Side-chain choices in a minibinder for a single-stranded DNA-binding protein

An aspartate stands out among the nonpolar side chains at one site on the target, the single-stranded DNA-binding protein of Streptococcaceae. Facing this site is a 64-residue minibinder made of two helices joined by a loop. Every structure and binding effect described here is a computed prediction, not a measurement.

Target sequence: MLNQGIITGRLTKDVELKKVNDRSVVSFTLASSRDYKTEEGAYPADFIDCVLWGAPAESFHTLTAKGDTLQVTGRLQTRTYKGKKEVTHKVTEVQVDKWYIVAVNQNQGDYPIKEKTIVNDSLDNLSL

Starting binder: SARARRLTRRMESLVRKLKRAYEIARAMPRDPGDPGAQRRYRRLVAIANRLGDQYNRAVDLLNQ

Structure prediction before any mutation:
């Protein structure tokens, strides 16, 4: 059955890398703004919970920072748990297959080093 | 296996390149009135996206 989520959103916090049964995992939330305003003039956001396992989780932890705009693709999965008074709670998470940083959260302030020199050297080293 | 080790080494190399690319991008000037800075930023992000595609392909191959 087709089950696919494709979400673009801003990473709400720096992630913590955890291990569960010897597998690396990151859990994170993307704030995905809607493209319309409320009557109060704010853009509402959906807060989408995501989970990523394994070596990709380690890479995600290494590469991302709070405020980065990410795109993720994966599958929607649900789980339930019983809360107080035997109330069943259902949560939906994106089990992430692929992720990209669409835009980094850029530093504020002046550059202390010439931008052209750094970019040119890095592009040469990044060529495939 | 040799295939798995090669893919793992490739993934590690790609992460190092991606980390450097994103470090540079984070440090770039935020000058919306400088089209040259905007072009350099977009070019760097485009390169990082291609590396990310290669990384994701290596992950897919490792999982086969």
């Amino acid at each position: 059955m087709l089950n696919q989520g494709i979400i673009t959103g801003r990473l709400t916090k720096d992630v913590e890398l955890k291990k569960v049964n010897d597998r690396s995992v990151v859990s994170f939330t993307l704030a995905s703004s809607r493209d319309y305003k409320t009557e109060e003039g704010a853009y509402p956001a959906d807060f989408i919970d995501c989970v990523l396992w394994g070596a990709p989780a380690e890479s995600f932890h290494t590469l991302t920072a709070k405020g980065d705009t990410l795109q993720v693709t994966g599958r929607l999965q649900t789980r339930t748990y019983k809360g107080k008074k035997e109330v069943t709670h259902k949560v939906t998470e994106v089990q992430v297959d692929k992720w990209y940083i669409v835009a980094v959260n850029q530093n504020q302030g002046d550059y202390p080093i010439k931008e052209k020199t750094i970019v040119n050297d890095s592009l040469d080293n990044l060529s495939l | 296996s040799a295939r798995a080790r090669r893919l793992t080494r490739r993934m590690e190399s790609l992460v190092r390149k991606l980390k450097r690319a994103y470090e540079i991008a984070r440090a770039m000037p935020r000058d919306p009135g400088d089209p040259g800075a905007q072009r350099r930023y977009r070019r760097l992000v485009a390169i990082a996206n291609r590396l990310g595609d290669q990384y994701n392909r290596a992950v897919d191959l490792l999982n086969q």

Target residues are always labelled as such, and all others belong to the binder. Each round mutates the best design so far and is compared with it.

Problem: The variant with R26I and L51Y is predicted to bind about as well as the starting design. True or false?

Solution: False; predicted binding is far worse. In helix 1, R26 forms a salt bridge with target D68, hydrogen-bonds to the backbone of target L63 and rests against target V104. In helix 2, L51 touches target L128. The variant cannot be placed reliably on the target, and neither mutation can be blamed alone. Both are dropped.

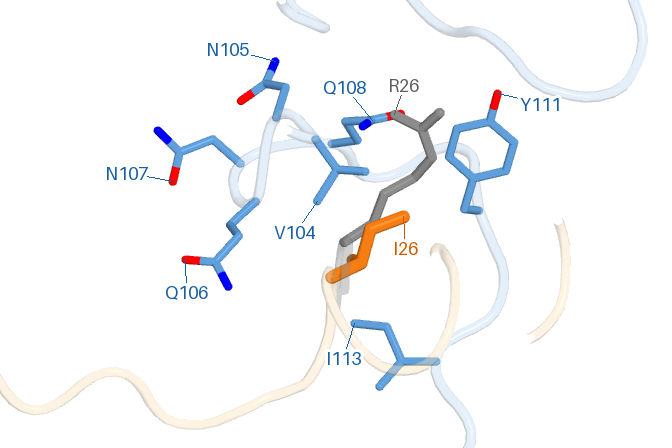
R26I is shown near target V104, Q106 and N107, with the old side chain gray, the new one orange and target residues blue. Each close-up shows one of several predicted models, with close polar atoms joined by dashes; some don't hold up in repeat predictions, and the text doesn't count them.

Problem: Should we expect R26T, M28L and R30T to boost binding?

Solution: No, expect a steep decline, with no dependable bound structure. In the original loop, M28 only grazes the target, while R30 lies along target Q106, N107 and Q108. A short, neutral threonine cannot reproduce the salt bridge of R26, a plausible cause, though the loop mutations may contribute. The starting design stays.

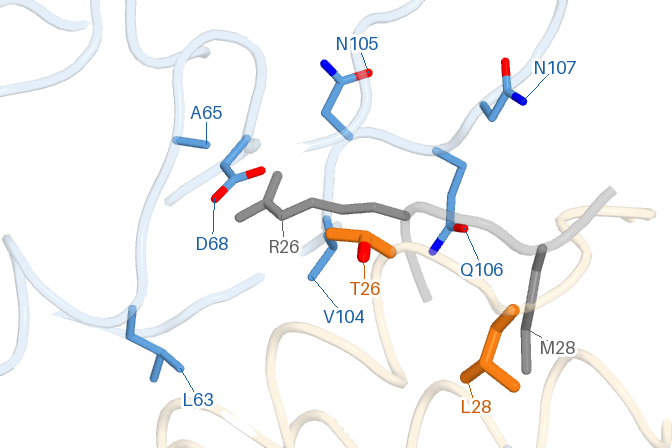
R26T and M28L are shown with target L63, D68, V104 and N107.

Problem: Could you say whether V59A is a favourable change for binding?

Solution: It is predicted to be unfavourable. V59, in helix 2, leans on target P56, whereas alanine keeps no lasting contact, probably because it is too short. Y55 picks up target P56, but V15 loses target L63. Valine is retained.

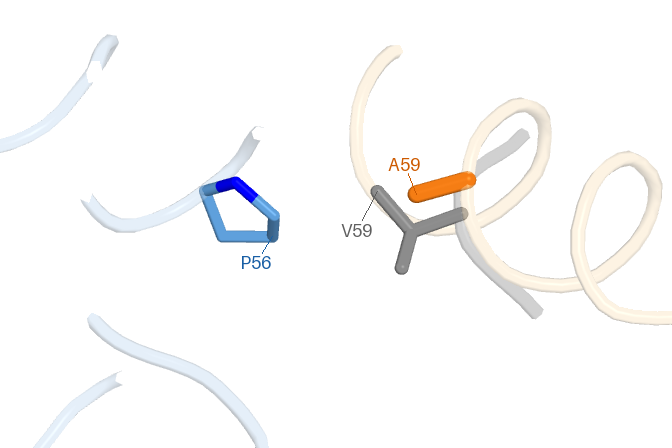
V59A is shown beside target P56.

Problem: The L51S variant and the best design so far are expected to bind about equally. True or false?

Solution: False; the variant is predicted to bind far worse and has no trustworthy placement. Small, polar serine presumably cannot replace the hydrophobic contact of L51 with target L128, and it may also weaken helix 2. Leucine stays.

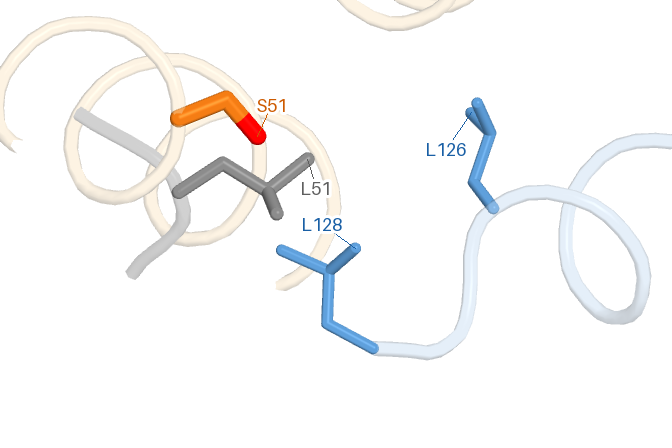
L51S is shown with target L126 and L128.

Problem: Should we expect Y22T and D53E to strengthen binding?

Solution: No, expect a decline. Y22, in helix 1, spans target L63, I101 and V104, but threonine reaches only the last. In helix 2, glutamate still touches target Y100 but lacks the hydrogen bond that D53 makes to it. Either loss could matter, and new bonds from R26 and N49 to the target backbone apparently do not compensate. Neither mutation is kept.

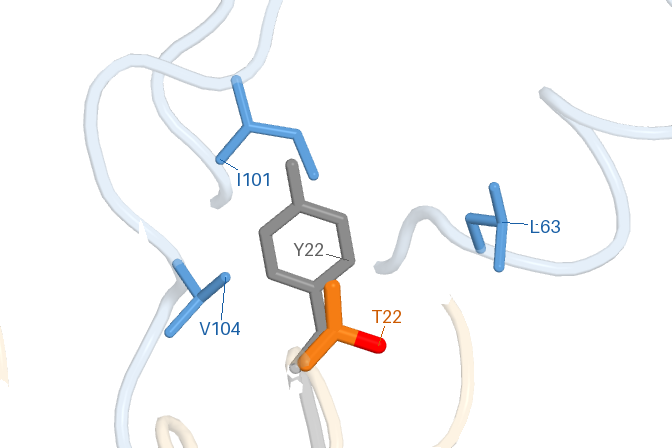
Y22T is shown with target L63, I101 and V104.

Problem: Is the combination of Y22F, R26L and N56F favourable for binding?

Solution: No, it is predicted to be highly unfavourable, and no convincing complex emerges. Y22F removes a hydroxyl, N56F puts a ring where helix 2 meets target K98, and R26L removes the charge that pairs with target D68. The last is a likely suspect, although this round does not isolate it. All are discarded.

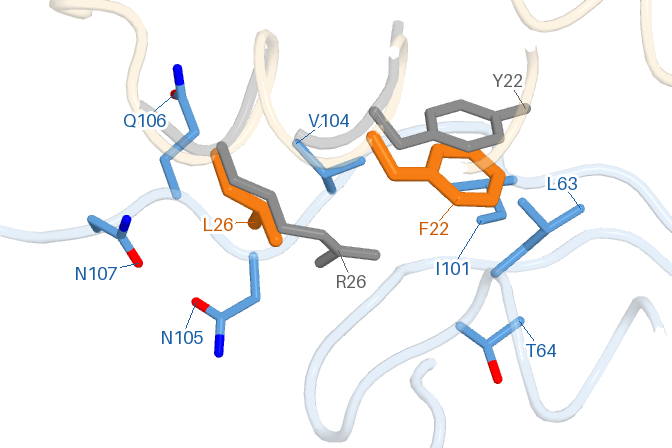
R26L and Y22F are shown near target L63, I101 and V104, with the variant laid onto the earlier design's pose.

Problem: E23D leaves predicted binding about the same. True or false?

Solution: False; the variant is predicted to bind better. Neither side chain at this helix 1 position holds a contact with the target. Elsewhere, R30 gains a backbone hydrogen bond with target N107, while other contacts lapse, including the bond from A25 to target Q106. The contacts do not clearly explain the gain. E23D is carried forward.

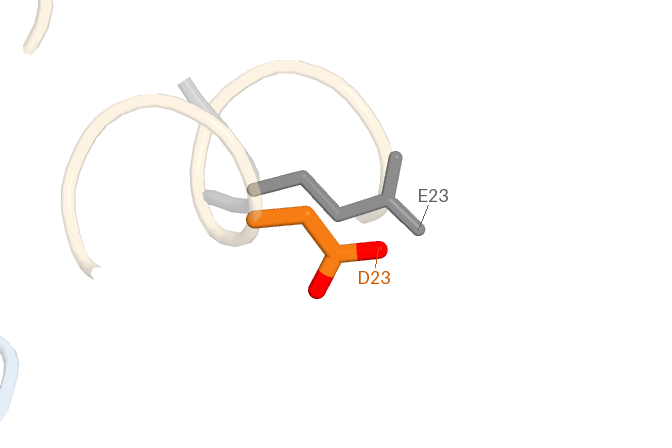
E23D is shown with no target residue close enough to be drawn.

Problem: Should we expect a boost in binding from P29F, R40H and Y55L?

Solution: No, expect a large drop. In the loop, P29F gives up contact with target Y111. In helix 2, R40H trades a salt bridge with target E115 for contact with target V119, and Y55L loses the hydrogen bond to target S59, which it now only brushes. The damage may be shared among them, and none is kept.

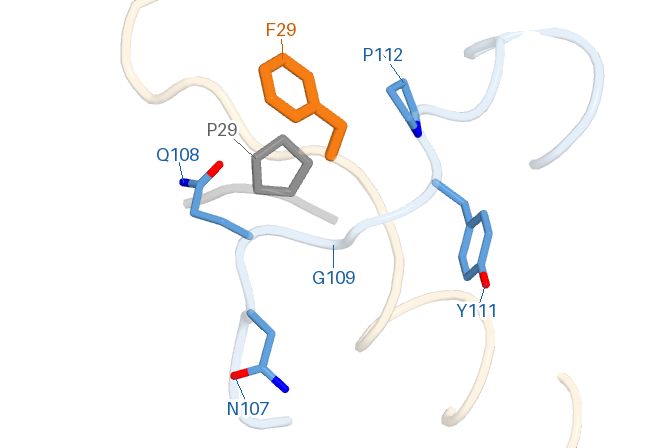
P29F is shown with target Q108, Y111 and P112.

Problem: Could you say whether I24W with R26W favours binding?

Solution: The pair is predicted to be very unfavourable, leaving the binder's position uncertain. Beforehand, I24 in helix 1 touches target I118, and R26 pairs with target D68. Tryptophan cannot supply that salt bridge, and the bulky rings may also crowd the interface. The E23D design stands.

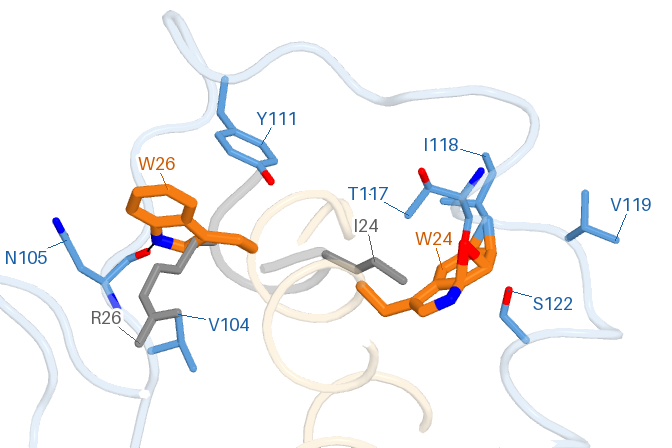
R26W and I24W are shown with target V104, Y111, I118 and S122.

Problem: The M28Y variant is expected to bind about as well as the best design so far. True or false?

Solution: False; its predicted binding is worse. M28 lies against target Y111, whereas tyrosine meets target I118 and makes a backbone hydrogen bond with target Q106. Meanwhile P29 loses target Y111, and R30 loses its backbone-to-backbone bond with target N107, suggesting that the ring unsettles the loop. Methionine stays.

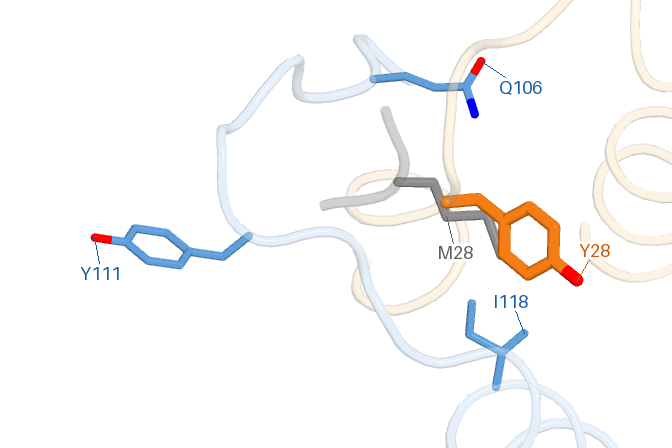
M28Y is shown with target Q106, Y111 and I118.

Problem: Should we expect K19F and I47F to improve binding?

Solution: No, expect a sharp decline. K19, in helix 1, skims target T62 and L63, and I47, in helix 2, sits against target L126. One or both rings may fit poorly, but without a reliable model of the complex the cause stays open. Both are dropped.

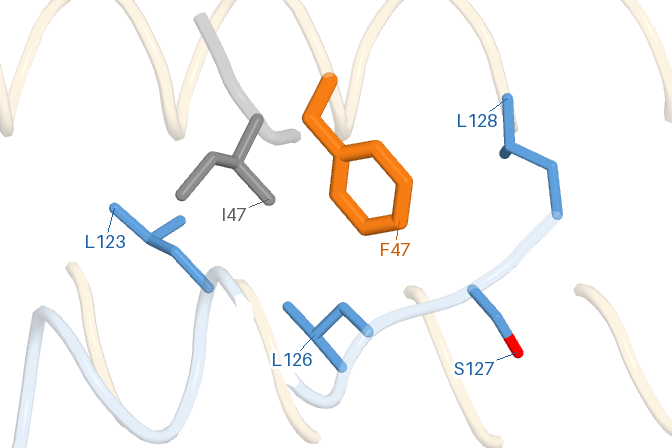
I47F is shown with target L123, L126 and L128.

Problem: Are Y22I and Y55F together a favourable change for binding?

Solution: Yes, they are predicted to be favourable. Isoleucine lets go of target V104 but keeps target L63 and I101, which threonine does not reach. Phenylalanine gives up the hydrogen bond to target S59 and settles against target A55, P56 and S59. Elsewhere, V45 gains target I101, and R26 bonds to the backbone of target N105. Nonpolar side chains seem to suit both patches, though the credit cannot be divided. Both are carried forward.

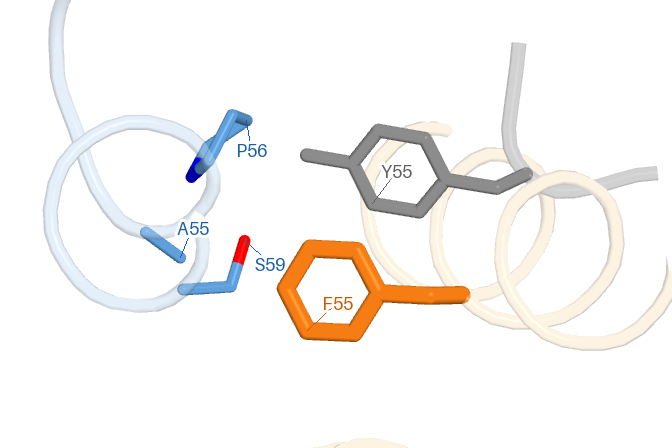
Y55F is shown with target A55, P56 and S59.

Problem: R26H makes little difference to predicted binding. True or false?

Solution: False; the variant is predicted to bind far worse. Histidine still touches target V104 and hydrogen-bonds to target D68, but the salt bridge disappears, as do the bonds to the backbone of target L63 and N105. This lone mutation suggests that arginine's charge and reach both matter, consistent with every earlier replacement here. R26 stays.

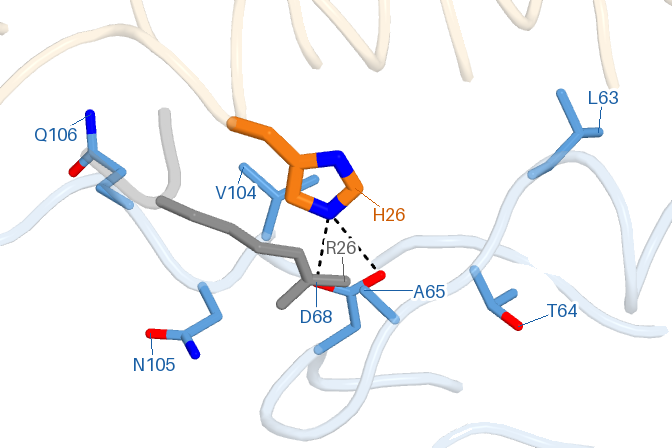
R26H is shown with target L63, D68, V104 and N105.

Problem: Should we expect K17Q, L18Q and V59N to boost binding?

Solution: Yes, a boost is predicted. In helix 1, K17 scarcely reaches target N125, whereas Q17 rests on target L128. Q18 preserves the contact with target L63, and N59 the one with target P56, so polar side chains can also lie against nonpolar ones. V15 and K19 gain contacts along the target helix spanning S59 to L63. Closer seating of helix 1 may explain the joint gain, and all three are carried forward.

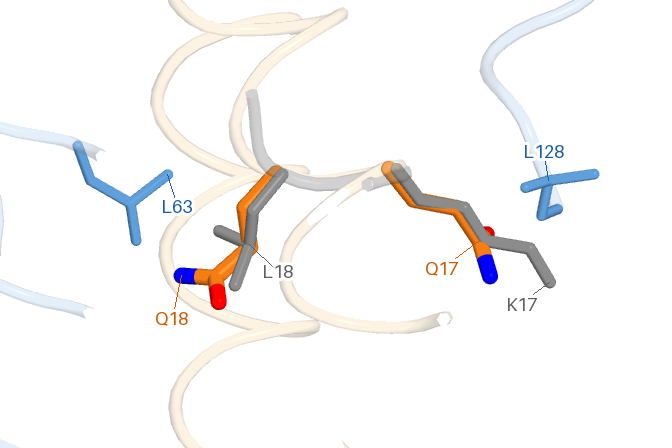
K17Q and L18Q are shown near target L63 and L128, with the old binder laid onto the new pose.

Problem: Could you say whether A25W, R40N and I47M together favour binding?

Solution: They are predicted to be strongly unfavourable. Tryptophan in helix 1 adds contact with target A103, V104 and Q106, R40N swaps target L123 for a hydrogen bond to target N120, and methionine reaches target L128 as well as L126. However, the binder shifts, parting Y41 from target V104 and V45 from target I101. The large ring may displace Y41, though it is not tested alone. None is kept.

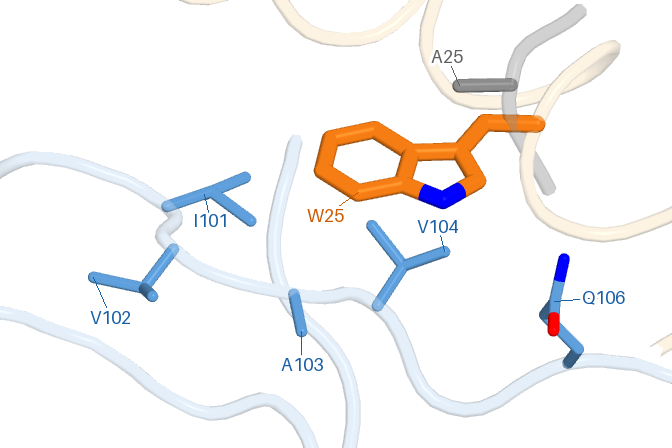
A25W is shown with target I101, A103, V104 and Q106.

Problem: The Y41F variant and the best design so far are predicted to bind about equally. True or false?

Solution: True; computed binding is about the same. Without its hydroxyl, this helix 2 residue cannot bond to the backbone of target V104, but the ring still covers target V104 and Q106 and adds target A103. The hydrogen bond therefore seems dispensable. With no clear gain, tyrosine stays.

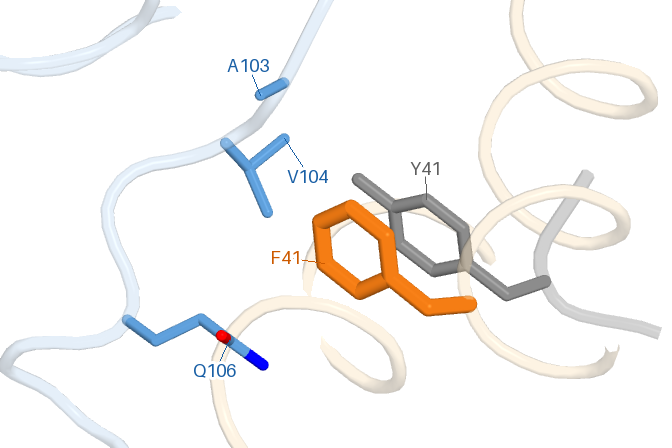
Y41F is shown with target A103, V104 and Q106.

Problem: Should we expect Q17R, R30D and N59D to strengthen binding?

Solution: No, expect essentially no change. Position 17 still meets target L128, position 59 still meets target P56, and position 30 only grazes target Q106 either way. None of these partners has a charged side chain, which may be why the altered charges are tolerated together. The mutations are not adopted.

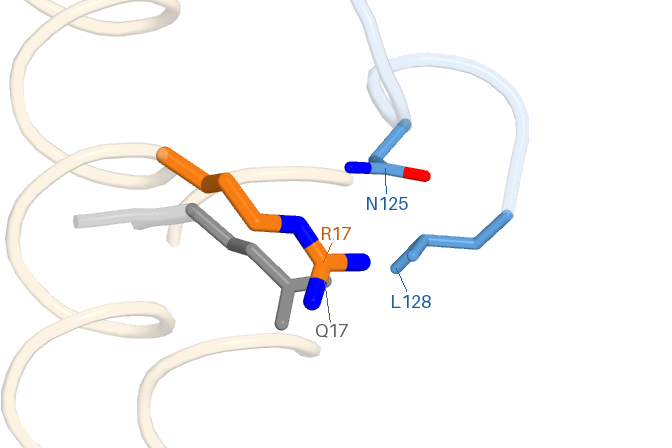
Q17R is shown with target N125 and L128.

The best design overall carries K17Q, L18Q, Y22I, E23D, Y55F and V59N. It is predicted to bind far better than the start, and its interface is modelled with confidence.

Final binder: SARARRLTRRMESLVRQQKRAIDIARAMPRDPGDPGAQRRYRRLVAIANRLGDQFNRANDLLNQ

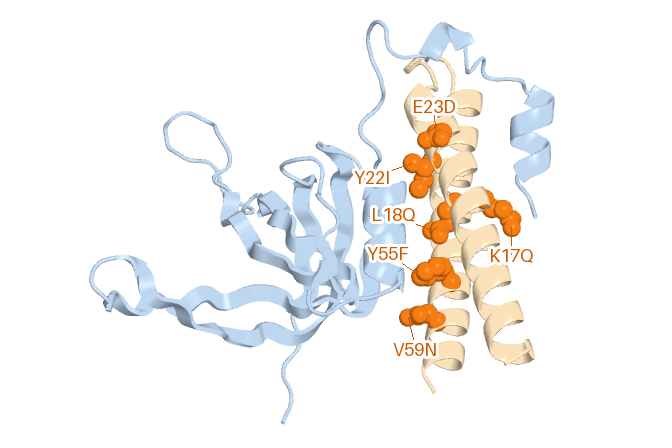
The whole final complex is shown with the target pale blue, the binder pale orange and the side chains that differ from the start as orange spheres.

For this target, the predictions most clearly favour arginine at binder position 26, where it pairs with target D68 and hydrogen-bonds to the nearby backbone. They also favour nonpolar side chains on the target's hydrophobic patches: I22 against target L63 and I101, F55 against target A55 and P56, and I47 against target L126, although these positions are tested only in combinations. Leucine is strongly preferred to serine at 51, even though it has no steady target contact in the final model. Position 41 accepts tyrosine or phenylalanine, and position 59 appears to need enough length to reach target P56, whether polar or not. Glutamines fit at 17 and 18, and aspartate is preferred to glutamate at 23 for reasons the contacts leave unclear.

The predictions argue against replacing R26, shrinking position 51 to serine or 59 to alanine, and putting tyrosine at 28. They also suggest caution with new aromatic bulk at 19, 24, 25, 29, 47 or 56, since each appears in a combination with far worse predicted binding.